# Side-chain swaps in a minibinder against a bacterial DUF4242 protein

The target is a bacterial DUF4242 domain-containing protein.

Target sequence: MSYTRVQVFEVPLSWSETMKMFRKTVEPSLNALKKQKVVSRWSSVQTGDHKGVCSGMVIAEFPNKAAMNKYLKTMAAIRDGIAADTGMQFWIYHGTVKASG

Starting binder: MSLKLSDKELEKAFKKYAKLAKKYSDDEILKEIIKEYGKEMLDFAVDLQGYAHENPDNKELQEVANRLFKIVYLYKKQ

All structures and binding outcomes here are computational predictions, and none has been measured experimentally.

## 1. D57E

Asp57, in a binder loop, hydrogen-bonds to target His94. With glutamate there, predicted binding is essentially unchanged, and the starting design remains the incumbent. Glu57 loses the hydrogen bond and only grazes His94, which suggests that the bond is dispensable, at least while the negative charge remains.

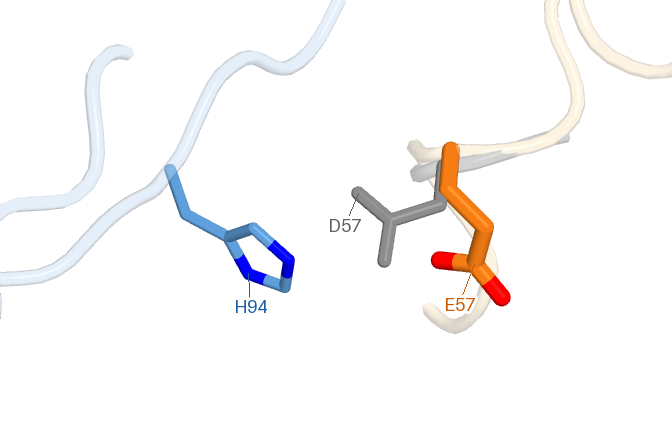
D57E beside target His94, with the old side chain in gray, the new one in orange and the target in blue. Here and below, any dashes link polar atoms that lie close in one sampled model; some don't hold up in repeat predictions, and the text doesn't count them.

## 2. V46T

Val46, on binder helix 3, rests against target Asp80 and Ala84. The threonine design ranks worse than the incumbent. Thr46 keeps the Asp80 contact but loses Ala84. The two side chains are similar in shape, so the likely cost is a hydroxyl replacing a methyl beside a nonpolar alanine.

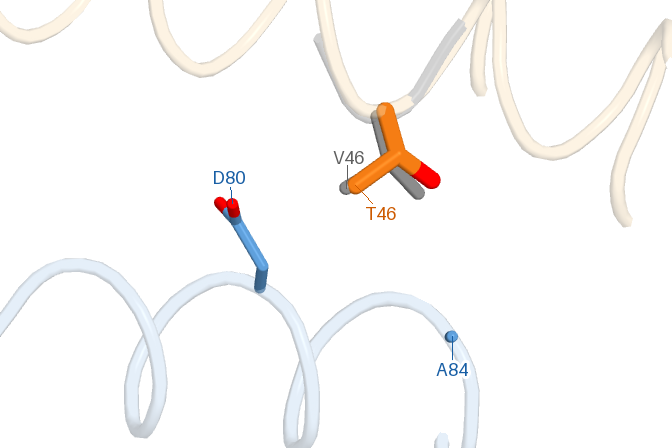
V46T with target Asp80 and Ala84.

## 3. D57L

Leucine replaces binder Asp57, the hydrogen-bond partner of target His94. The swap is computed to be unfavorable. Leu57 makes little contact with His94, although binder Lys70 now lies against target Gln89. Since glutamate loses the same bond without penalty, the missing charge is the more plausible cause.

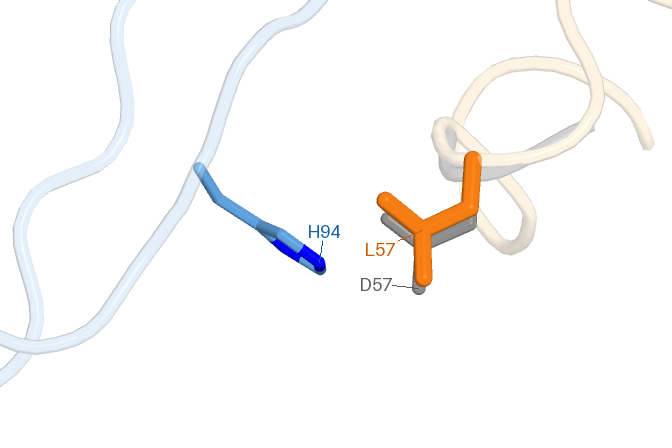
D57L with target His94.

## 4. G50Y

Gly50, on binder helix 3, makes only glancing contact with target Arg79. Tyrosine here is predicted to destabilize the complex severely. The binder can no longer be placed reliably, so its contacts are unknown. The helix may pass too close to the target to admit a ring.

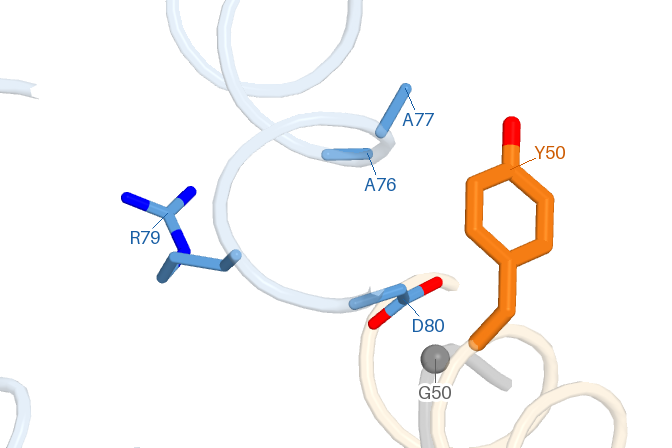
G50Y with target Ala76, Ala77, Arg79 and Asp80.

## 5. F69W

Phe69, on binder helix 4, lies across target Ala83, Gly87 and Gln89. With tryptophan, predicted binding is much weaker. No dependable arrangement of the complex emerges, perhaps because the larger indole does not fit a surface that accommodates a phenyl ring.

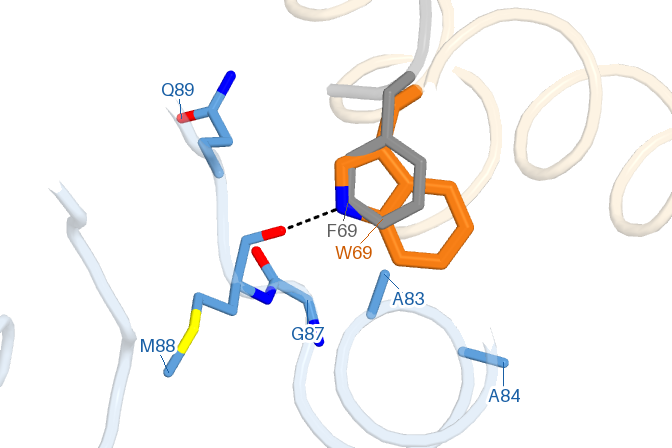
F69W with target Ala83, Ala84, Gly87, Met88 and Gln89.

## 6. K70V

Lys70, on binder helix 4, only brushes target Gln89. The valine design ranks far worse. Its position on the target is uncertain, and so faint an original contact cannot explain the loss. Valine's β-branched side chain may weaken the helix, or the lysine's charge may matter.

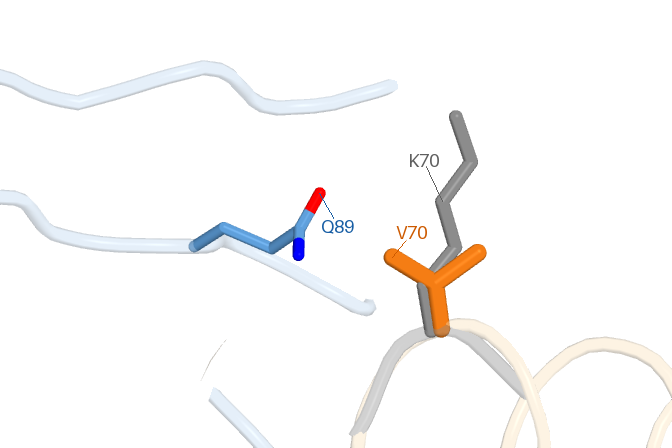
K70V laid onto the earlier design's pose, with target Gln89.

## 7. K70Y

Tyrosine now replaces binder Lys70, at the edge of target Gln89. This swap is expected to hurt. Tyr70 does settle against Gln89, but the added contact apparently fails to make up for losing a flexible, charged residue well suited to a helix.

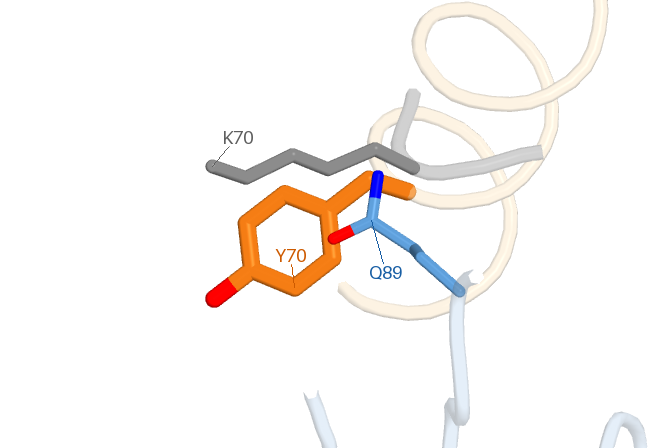
K70Y with target Gln89.

## 8. L42Y

Leu42, on binder helix 3, scarcely reaches target Ala84. Tyrosine is computed to be strongly unfavorable. Yet Tyr42 rests on Ala84 and hydrogen-bonds to its backbone, while binder Lys70 gains contact with target Gln89. These gains do not explain the result, and they show that a design can add contacts and still fare worse.

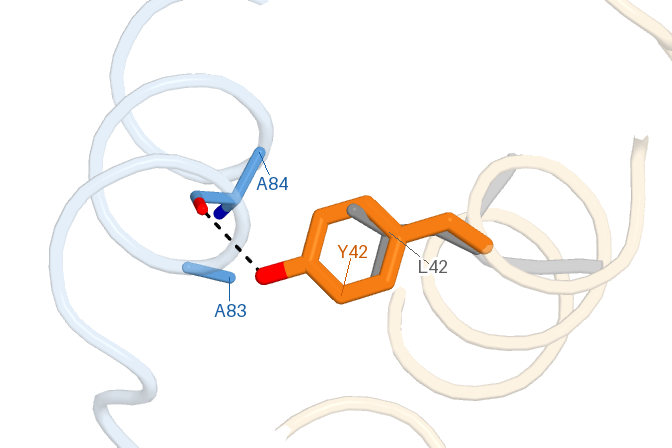
L42Y with target Ala83 and Ala84.

## 9. G50L

Leucine replaces binder Gly50, which just skims target Arg79. Predicted binding is far weaker, and again no trustworthy docking results. Leucine normally favors helices much more than glycine does, so this outcome and that of tyrosine together point to a lack of room.

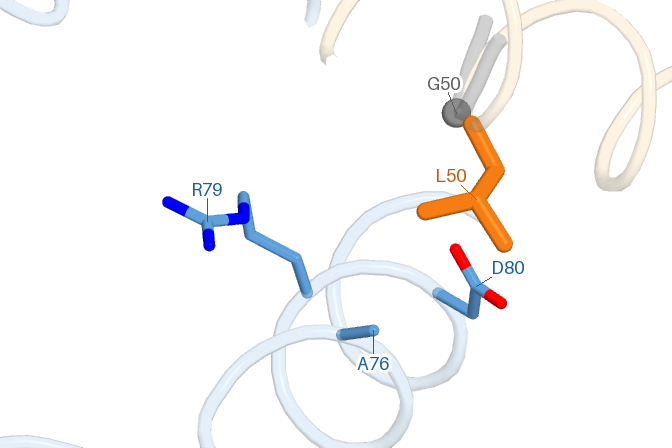
G50L with target Ala76, Arg79 and Asp80.

## 10. V46H

Histidine takes the place of binder Val46, which sits against target Asp80 and Ala84. The swap is predicted to destabilize the complex greatly. The model settles on no reliable binding geometry. An imidazole is probably too large and polar for this spot.

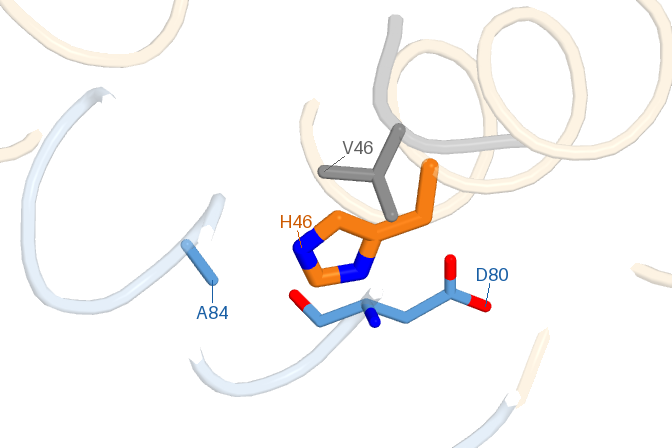
V46H with target Asp80 and Ala84.

## 11. D57N

Binder Asp57, hydrogen-bonded to target His94, becomes its neutral counterpart, asparagine. The design ranks worse. Asn57 hardly meets His94, and binder Lys70 comes to rest on target Gln89. Glutamate, leucine and asparagine all lose the bond, but only glutamate holds its rank, which suggests that negative charge is what position 57 contributes.

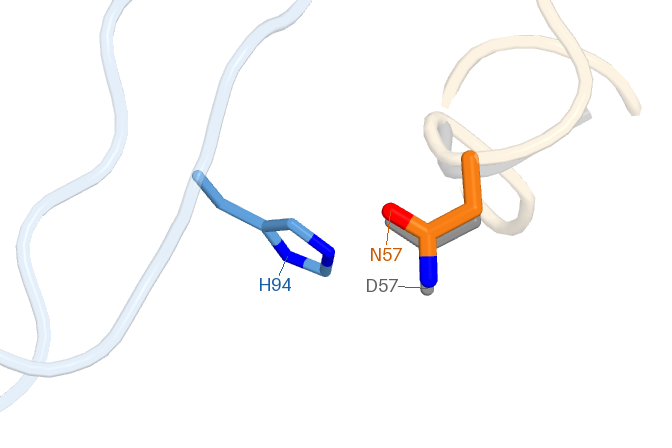
D57N with target His94.

## 12. V46Q

Glutamine replaces binder Val46 opposite target Asp80 and Ala84. The swap is expected to hurt considerably. Gln46 touches Asp80 and hydrogen-bonds to its backbone but gives up Ala84. Elsewhere, binder Asp57 loses its bond to target His94, and binder Phe69 loses contact with target Gln89. The longer, polar side chain may shift the binder as a whole.

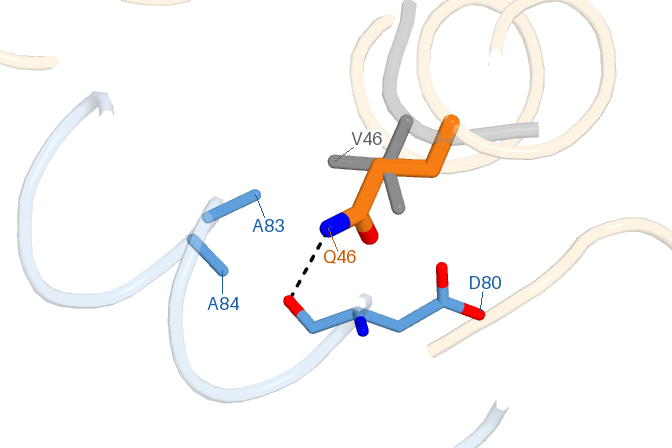
V46Q with target Asp80, Ala83 and Ala84.

## 13. H53S

His53, on binder helix 3, contacts target Arg79, Phe90 and Ile92, and its backbone hydrogen-bonds to target Arg5. With serine, predicted binding is much stronger, and this design becomes the incumbent.

Ser53 retains the Arg5 bond and the Phe90 and Ile92 contacts, and now hydrogen-bonds to Arg79. One helical turn away, binder Gln49 gains a hydrogen bond to the backbone of target Met88 and leans on Phe90. The smaller side chain probably lets helix 3 sit more snugly against the target while offering the arginine a polar partner.

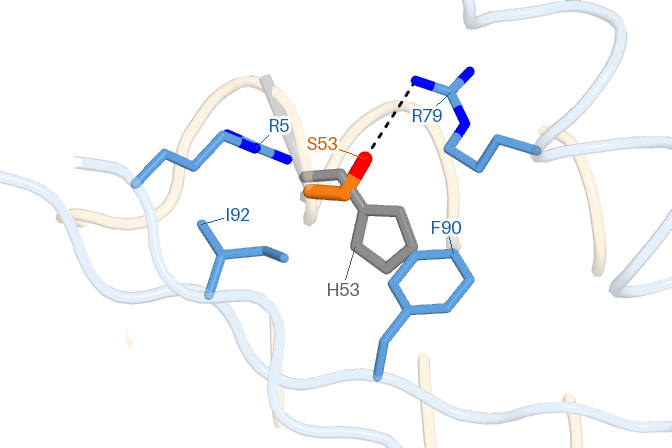
H53S with target Arg5, Arg79, Phe90 and Ile92.

## 14. D43S

Asp43, on binder helix 3, has no persistent contact with the target. Serine, added to the H53S incumbent, is computed to be favorable, and both swaps are carried forward.

Ser43 also lacks a lasting target contact, but binder Asn66 gains a further hydrogen bond to target Gln89. No direct contact explains this distant effect. One possibility is that removing a negative charge eases repulsion in the region where binder Asp47 approaches target Asp80.

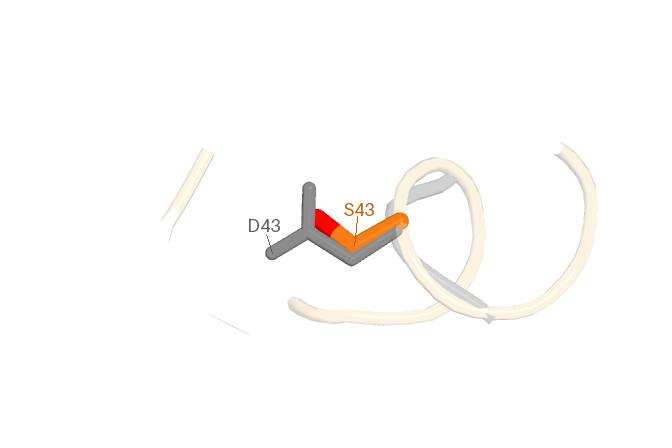
D43S, with no target residue near enough to be drawn.

## 15. Y51H

Tyr51, also on binder helix 3, does not consistently touch the target. The histidine design ranks about level with the incumbent, which is retained. His51 likewise stays out of the interface, the probable reason that exchanging the rings matters so little.

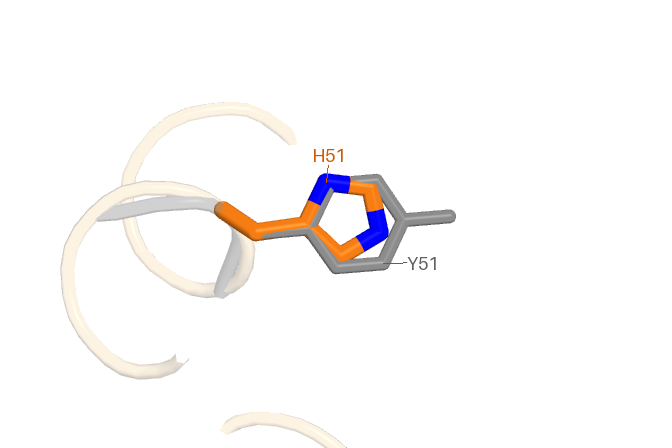
Y51H, with no target residue close enough to appear.

## 16. K70Y

Binder Lys70, still in marginal contact with target Gln89, is swapped for tyrosine in the D43S/H53S incumbent. Predicted binding is weaker. Tyr70 again lies against Gln89, and the hydrogen bond that binder Asn66 gained to that residue disappears. The ring may compete for Gln89, but the same swap also ranks worse in design 7, before that bond exists, so loss of the lysine itself probably contributes.

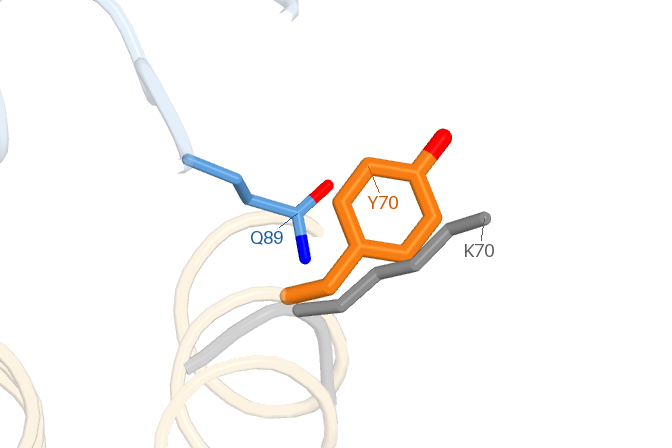
K70Y next to target Gln89.

## The best design and what the target wants

The best design is D43S/H53S, which ranks far better than the starting binder and has a confidently predicted interface.

Final binder: MSLKLSDKELEKAFKKYAKLAKKYSDDEILKEIIKEYGKEMLSFAVDLQGYASENPDNKELQEVANRLFKIVYLYKKQ

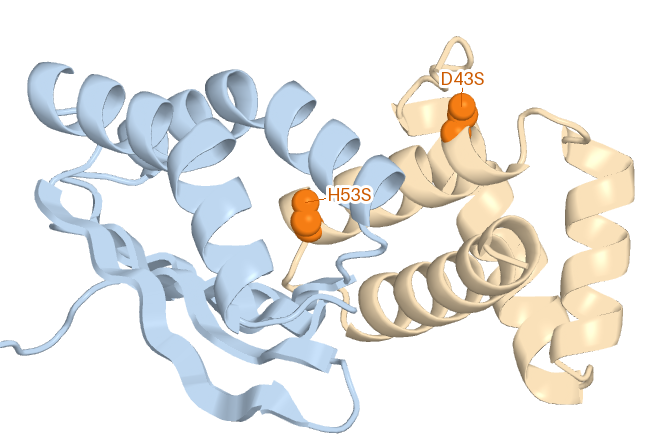
The final complex, with the target in pale blue, the binder in pale orange and the side chains changed by D43S/H53S as orange spheres.

The predictions favor a binder that lays helices 3 and 4 across the target's Arg79–Thr86 helical stretch and Gln89–His94 strand. On helix 3 they favor compact side chains: nonpolar Val46 against target Asp80 and Ala84, glycine rather than a bulky residue at 50, and small, polar Ser53 bonded to target Arg79. Binder Gln49 reaches target Met88 and Phe90, and serine is preferred to aspartate at binder position 43.

On helix 4, binder Gln62 and Asn66 hydrogen-bond to the target strand, while Phe69 and Tyr73 cover the surface around target Gly87. In the binder's connecting loop, Pro56 rests on target Ile92 and His94, and an acidic residue is favored at 57. The modelled complex also has salt bridges from binder Lys4 to target Asp80 and from binder Glu54 to target Arg79, although no swap tests them.

The predictions disfavor added bulk at binder positions 42, 50 and 69, polar side chains at 46, neutral ones at 57, and valine or tyrosine in place of Lys70. Overall, they reward a close fit made with small side chains over extra contacts made with large ones.